# A nanobody against an ACB domain-containing protein from Polarella glacialis

This site posed a problem of mixed chemistry. Its largely helical surface set leucine, phenylalanine and alanine side chains beside aspartate, arginine and lysine, so a binder had to cover nonpolar patches while accommodating the charges around them. The target was an ACB domain-containing protein from Polarella glacialis, and the binder was a nanobody (VHH). All structures and effects on binding described here were computed, and none was tested experimentally.

Target sequence: MAGLEERYQKAVAFVGAWDAGKTMPNDRKLLCYGFFKQAAVGDVDSDQPYAVQFEKRSKWDAWNAVKGMSKEDAMKNYIEELEKQIKDFDPQNSGF

Starting nanobody: QVQLVESGGGLVQAGGSLRLSCGASGTLANAFALGWYRQASGKQRELVASIIGPNVLNYADSVKGRFTISRDNAKNTVYLQMNSLKPEDTAVYYCKARFYEGGIFTEYWGQGTQVTVSS

The predicted pose of the binder on its target:
Amino acid sequence: MAGLEERYQKAVAFVGAWDAGKTMPNDRKLLCYGFFKQAAVGDVDSDQPYAVQFEKRSKWDAWNAVKGMSKEDAMKNYIEELEKQIKDFDPQNSGF
Amino acid sequence: QVQLVESGGGLVQAGGSLRLSCGASGTLANAFALGWYRQASGKQRELVASIIGPNVLNYADSVKGRFTISRDNAKNTVYLQMNSLKPEDTAVYYCKARFYEGGIFTEYWGQGTQVTVSS
Repeated sequence: MAGLEERYQKAVAFVGAWDAGKTMPNDRKLLCYGFFKQAAVGDVDSDQPYAVQFEKRSKWDAWNAVKGMSKEDAMKNYIEELEKQIKDFDPQNSGF
Repeated sequence: QVQLVESGGGLVQAGGSLRLSCGASGTLANAFALGWYRQASGKQRELVASIIGPNVLNYADSVKGRFTISRDNAKNTVYLQMNSLKPEDTAVYYCKARFYEGGIFTEYWGQGTQVTVSS
């Protein structure tokens, strides 16, 4: 737990400063977003936004897709997805 | 447009096993999420198991250790292996695929397959 949470916080900070992450496919960004919200908040508890609210709805749908996942698993999956994204989209980056 | 068709449901004794299949009319390789849901009579539909992205597995607490979700991309098929079945697993089981395309999520559902577990 302590080591996992420390690594997770490094991963979150990395994403915030990561220029290559800004231009990668949105579906990959939404995977990390879903894991992030599940780790930070737990299960989504709001209503699905209307379809015309594209960004809000996409974020909600990504979070809803991981409903039921534990905080610990969400942190682990966030880290693992980020590692794959670095390998796929910025392989020269040494990571976090 | 993707069509999903479930198969493999039926009647089984408690403690038994079933394998559900969900065949898709198109590729599932790019799906954002694939999942199995179930709805018992008079209950709300609930998540059973899902594959998020290419390989992240998520299970409802009630089925962990007994059910396994998997997929075969070559066959465009998602599976649910159900072991150690209990009467409370009795429900209609639905396959769902969720795609992210054109800035929006689109989801597709199968028609469902009945699983009945007798004591």

Residues are numbered sequentially along each chain, without an antibody numbering scheme. Every edit was made in the nanobody, and each mutant was compared with the baseline, the best design up to that point.

## Gly103Leu

Gly103, in CDR3, made a backbone hydrogen bond to the target's Ser58. Replacing it with leucine was expected to weaken binding, and the baseline stayed. The mutant could not be placed reliably on the target. Glycine permits backbone angles that leucine disfavors, and the loop may have needed that freedom.

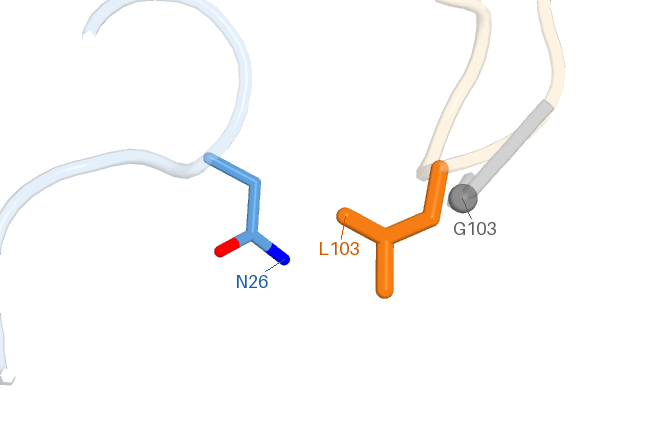
Gly103Leu near target Asn26, overlaid on the baseline pose, with the old side chain in gray, the new in orange and target residues in blue. The close-ups each come from a single predicted structure, whose polar contacts are dashed; the text counts only contacts that most of the models share.

## Phe105Asn

Phe105, also in CDR3, lay against the target's Leu30, Ser58, Asp61 and Ala62. The asparagine mutant was dropped as a poorer predicted binder. Its position on the target was uncertain, but a small polar amide would plausibly cover Leu30 and Ala62 badly.

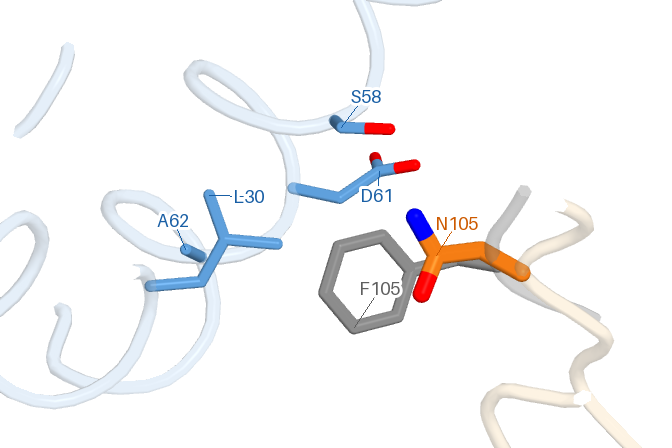
Phe105Asn overlaid on the baseline pose, with target Leu30, Ser58, Asp61 and Ala62.

## Phe105Tyr

This edit added a hydroxyl to the same ring, which rested on the target's Leu30, Ser58, Asp61 and Ala62. Predicted recognition of the target was poorer, and phenylalanine remained. No dependable binding mode emerged. The hydroxyl may have lacked either room or a hydrogen-bond partner.

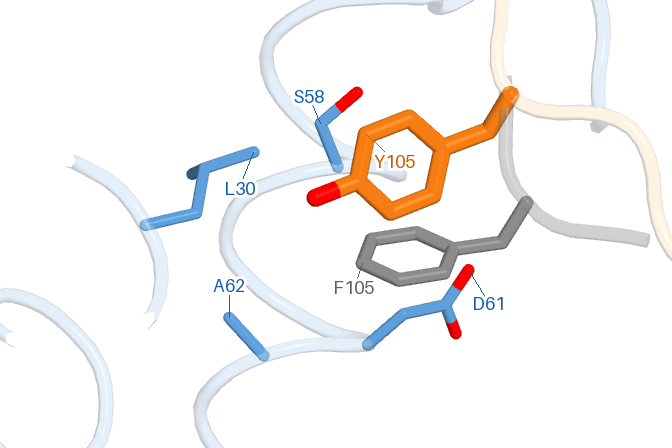
Phe105Tyr with target Leu30, Ser58, Asp61 and Ala62.

## Tyr59Ile

Tyr59, in CDR2, had no persistent contact with the target. With isoleucine there, the modeled grip tightened greatly, and this mutant became the baseline. Ile59 made no lasting contact either, so contacts did not explain the gain. An indirect effect on the shape of CDR2 was one possibility.

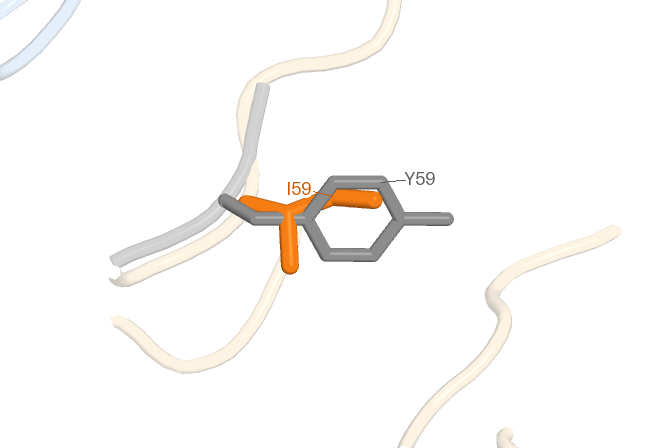
Tyr59Ile, with no target residue near enough to be drawn.

## Phe32Asn + Pro54Arg

Phe32, in CDR1, covered the target's Leu30, Leu31, Ala62 and Ala65, while Pro54, in CDR2, only grazed its Lys84. According to the model, the pair likely diminished binding severely, and it was discarded. The docking was unreliable. Asparagine may have left a hydrophobic patch exposed, and arginine may have been repelled by Lys84, but the two effects could not be separated.

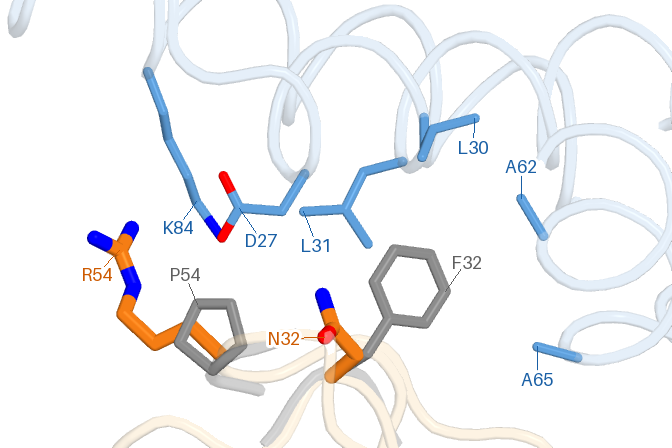
Phe32Asn + Pro54Arg overlaid on the baseline pose, with target Asp27, Leu30, Leu31, Ala62, Ala65 and Lys84.

## Pro54Glu

Here Pro54, at the fringe of the target's Lys84, was changed alone to an acid. The modeled association seemed to deteriorate sharply, so proline stayed. Glu54 scarcely reached Lys84, and the nanobody's neighboring Asn55 lost its hydrogen bond to that lysine. Since mutants with either charge at position 54 fared badly, proline's restraint on the loop probably mattered more than electrostatics.

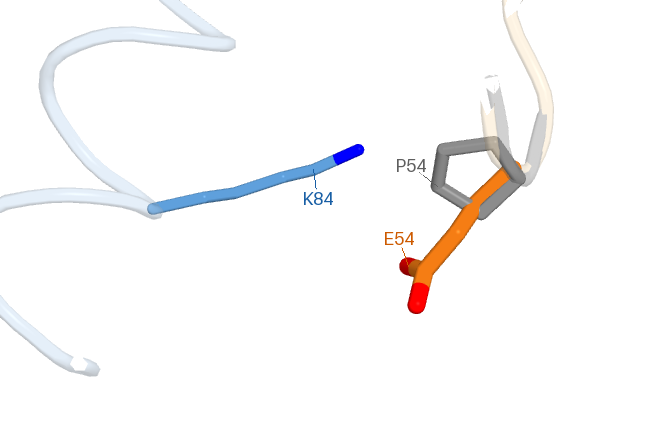
Pro54Glu with target Lys84.

## Phe105Met

This edit put a flexible thioether in place of the ring that met the target's Leu30, Ser58, Asp61 and Ala62. It was expected to improve binding greatly and joined Tyr59Ile in the baseline.

Met105 itself touched only Ser58 and Asp61 of the target. Elsewhere, the nanobody's Ile52 gained packing on target Ala65, and its Arg98 gained packing on target Asp61 and a hydrogen bond to Asn64. Methionine stayed nonpolar, unlike asparagine, and could bend where the aromatic rings could not, which may have let its neighbors settle closer.

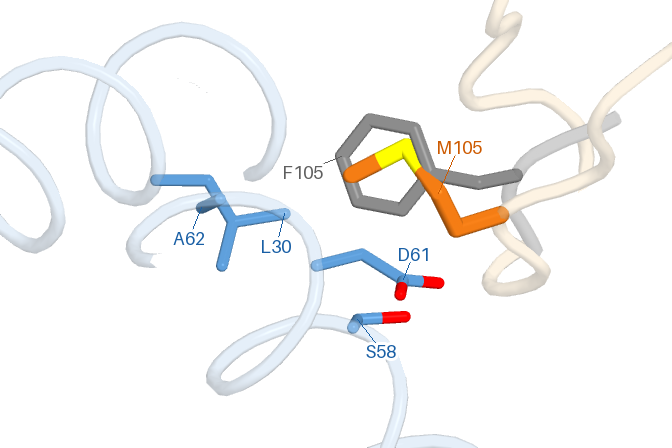
Phe105Met with target Leu30, Ser58, Asp61 and Ala62.

## Gly53Leu + Ile104Leu

Gly53, in CDR2, brushed the target's Leu31, and Ile104, in CDR3, rested on its Phe54. The double mutant was predicted to bind far worse and was set aside. It found no convincing placement. Crowding at position 53 seemed the likelier cause, as the other edit merely exchanged isomers, although neither was tested alone.

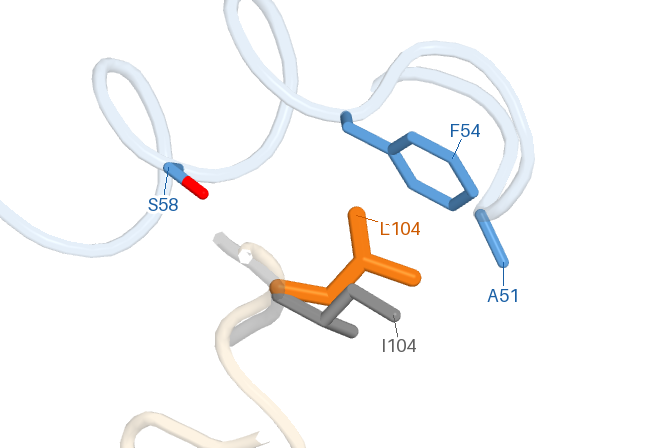
Ile104Leu overlaid on the baseline pose, with target Ala51, Phe54 and Ser58.

## Arg98Leu + Ile104Leu

Arg98, in CDR3, formed a salt bridge with the target's Asp61, hydrogen-bonded to that residue's backbone and to Asn64, and packed against both. Ile104 lay on target Phe54. With leucine at both positions, predicted recognition was better, and both edits entered the baseline.

Leu98 kept only the packing on Asp61, and Leu104 still met Phe54. The nanobody's Phe32 gained contact with target Asp27, while its Ser50 and Asn58 gained hydrogen bonds to the backbone of target Ala65. Arginine's polar bonds may have done little more than repay the cost of shedding water, though neither edit could be credited alone. The tolerance of Leu104 also strengthened the suspicion against Gly53Leu.

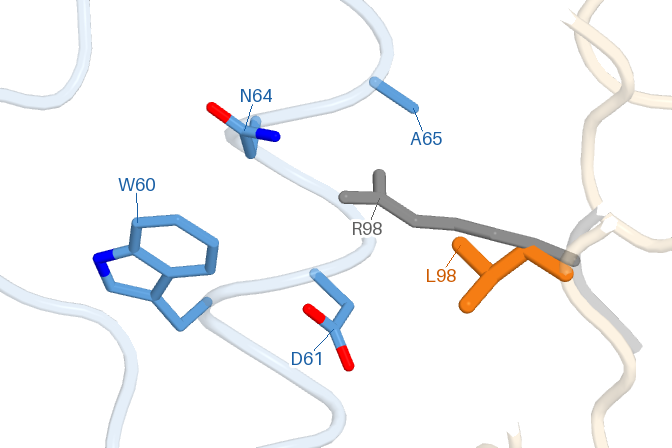
Arg98Leu with target Trp60, Asp61, Asn64 and Ala65.

## Leu98Arg + Met105Leu

Leu98 touched the target's Asp61, and Met105 touched its Ser58 and Asp61. The mutant's modeled grip neither tightened nor loosened appreciably, so the baseline stood.

Arg98 recovered the salt bridge, and Leu105 packed on target Leu30, Asp61 and Ala62. The nanobody's Tyr100 gained a hydrogen bond to target Asn26, and its Leu104 reached target Arg57. Against this, three nanobody residues lost target contacts: Phe32 with Asp27, Ser50 with the Ala65 backbone, and Asn58 with Val66. Gains in CDR3 apparently offset losses in the other loops.

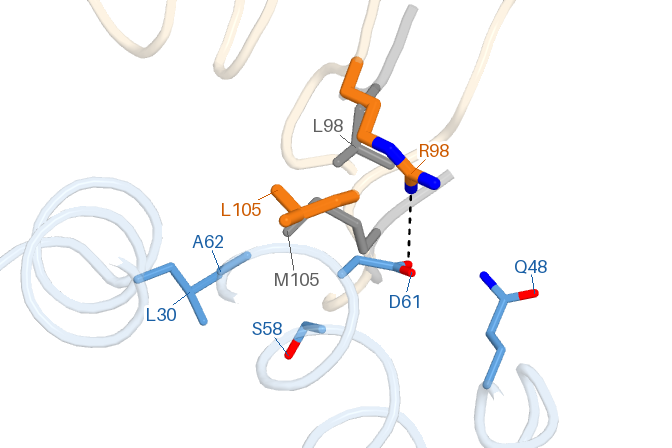
Leu98Arg + Met105Leu with target Leu30, Gln48, Ser58, Asp61 and Ala62.

## Asn55Gln

Asn55, in CDR2, hydrogen-bonded to the target's Lys84. By the model's account, lengthening it to glutamine likely had little effect on binding, and the edit was not kept. Gln55 preserved the bond, presumably helped by lysine's flexibility. The nanobody's Ile52 gained packing on target Phe35, and its Leu104 on target Ala51 and Arg57. However, its Phe32 left target Asp27, and both hydrogen bonds to the target's Ala65 backbone disappeared, suggesting an even trade.

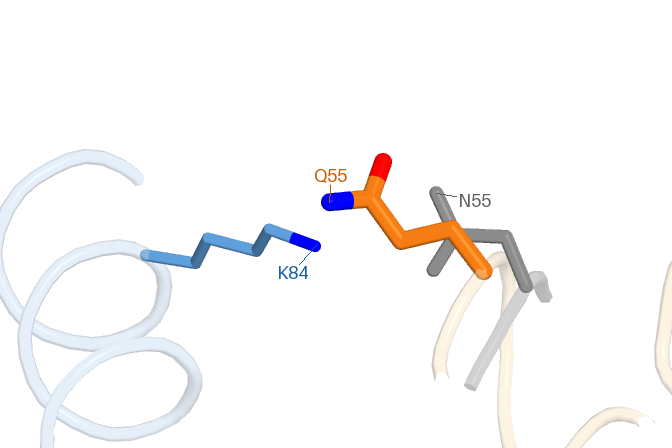
Asn55Gln with target Lys84.

## Ser50Val + Leu104Ile

Ser50, in CDR2, hydrogen-bonded to the backbone of the target's Ala65, and Leu104 sat on its Phe54. With these edits the modeled association seemed to improve, and the mutant became the baseline. Val50 gave up the bond and only skimmed Ala65, while the restored Ile104 still packed on Phe54. The contacts offered no clear explanation. Two beta-branched side chains may have steadied the backbone, but their shares were unknown.

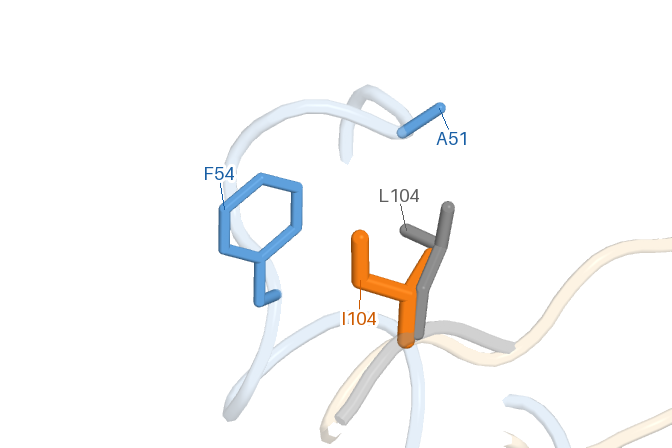
Leu104Ile with target Ala51 and Phe54.

## Phe32Leu

Phe32 now spanned the target's Asp27, Leu30, Leu31 and Ala62. Leucine was expected to weaken binding and was not adopted. Leu32 retained Asp27 and Leu31 but no longer reached Leu30 or Ala62. Hydrophobicity alone seemed insufficient, as it apparently took the breadth of the ring to bridge this patch.

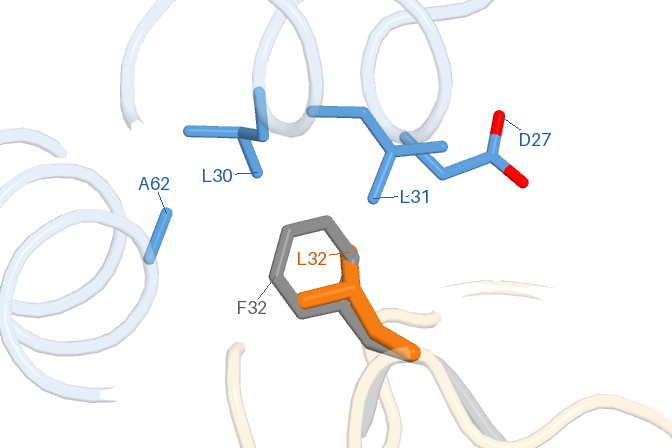
Phe32Leu with target Asp27, Leu30, Leu31 and Ala62.

## Phe32Glu + Met105His

Phe32 covered the target's Asp27, Leu30, Leu31 and Ala62, and Met105 lay along its Ser58 and Asp61. This mutant was dropped for much weaker predicted binding. The model could not position it with confidence. Glutamate would have brought a charge onto leucines and close to Asp27, while histidine put a rigid, polar ring at position 105. Either could have been responsible.

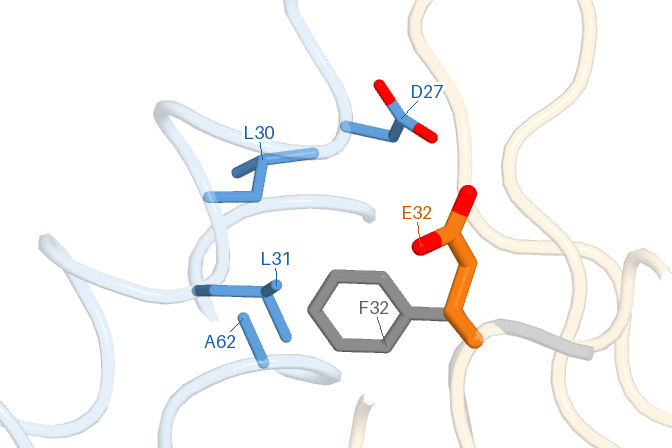
Phe32Glu overlaid on the baseline pose, with target Asp27, Leu30, Leu31 and Ala62.

## Val56Asp + Tyr100Leu

Val56, in CDR2, packed against the target's Phe35 and Asn77. Tyr100, in CDR3, contacted its Asn26, Asp27, Leu30 and Ser58. Predicted recognition was far poorer, and the baseline was retained. No trustworthy pose was obtained. Burying a carboxylate against Phe35 would probably be costly, as would shrinking tyrosine's broad footprint, but the blame could not be divided.

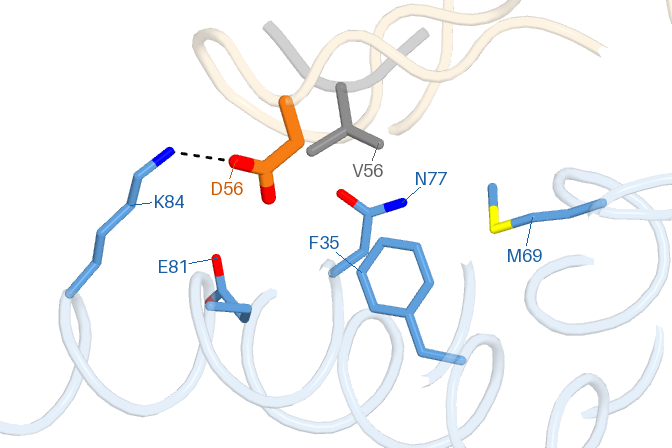
Val56Asp with target Phe35, Met69, Asn77, Glu81 and Lys84.

## Leu57Phe + Glu107Ile

Leu57, in CDR2, made only glancing contact with the target's Met69. Glu107, in CDR3, hydrogen-bonded to target Gln48 and formed a salt bridge with Arg57, despite lying near the like-charged Asp61. The modeled grip loosened greatly, and neither edit was kept.

Phe57 touched Met69 no more than leucine had, and Ile107 hardly reached any of glutamate's three neighbors. Losing two polar bonds plausibly outweighed any relief of repulsion, although the added bulk at position 57 may also have contributed.

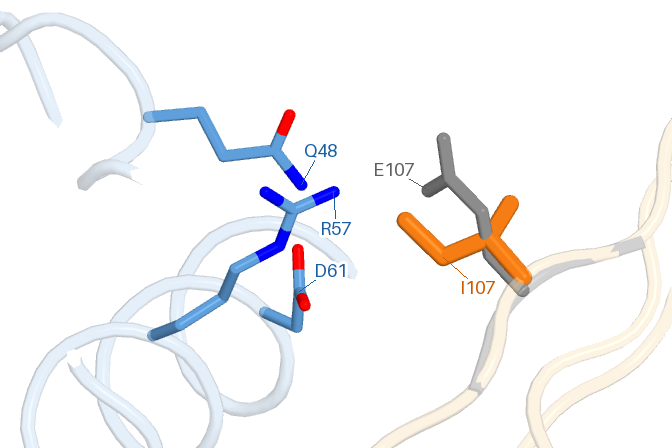
Glu107Ile with target Gln48, Arg57 and Asp61.

## The final design and what the target wants

The best design was the baseline set by Ser50Val + Leu104Ile. It differed from the start by Ser50Val + Tyr59Ile + Arg98Leu + Phe105Met, with position 104 back at isoleucine. It had a confidently modeled interface and was predicted to bind far better than the starting nanobody.

Final nanobody: QVQLVESGGGLVQAGGSLRLSCGASGTLANAFALGWYRQASGKQRELVAVIIGPNVLNIADSVKGRFTISRDNAKNTVYLQMNSLKPEDTAVYYCKALFYEGGIMTEYWGQGTQVTVSS

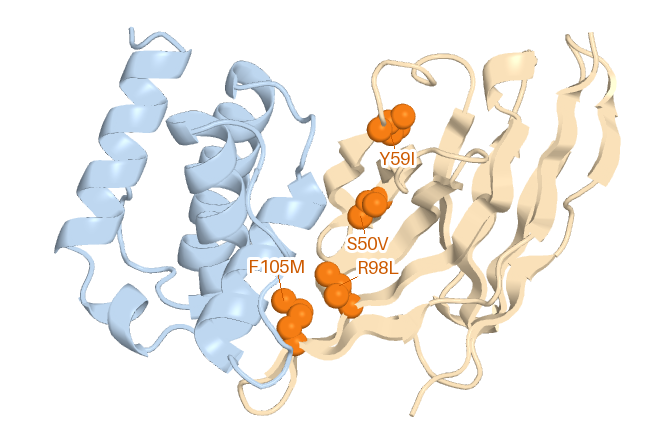
The final complex, with the target in pale blue, the nanobody in pale orange and side chains that differ from the start as orange spheres.

The predictions favored a broad aromatic ring at nanobody position 32, over the target's Leu30, Leu31 and Ala62, and flexible, nonpolar methionine at 105, along its Ser58 and Asp61. Isoleucine at 59 helped from outside the interface. On evidence from paired edits, they also favored valine at 50 and 56, leucine at 98, tyrosine at 100, and isoleucine or leucine at 104 against target Phe54.

The polar anchors were the nanobody's Glu107, facing target Gln48 and Arg57, and its Asn58, bonded to the backbone of target Ala65 and Lys67. Asn58 was never varied, nor was Ile52, which packed on target Ala65 and Val66. A salt bridge to target Asp61 appeared dispensable.

The predictions argued against smaller or polar side chains at position 32, against asparagine or tyrosine at 105, and against replacing Pro54 or Gly103. More tentatively, they discouraged bulk at 53, charge at 56 and removal of the acid at 107.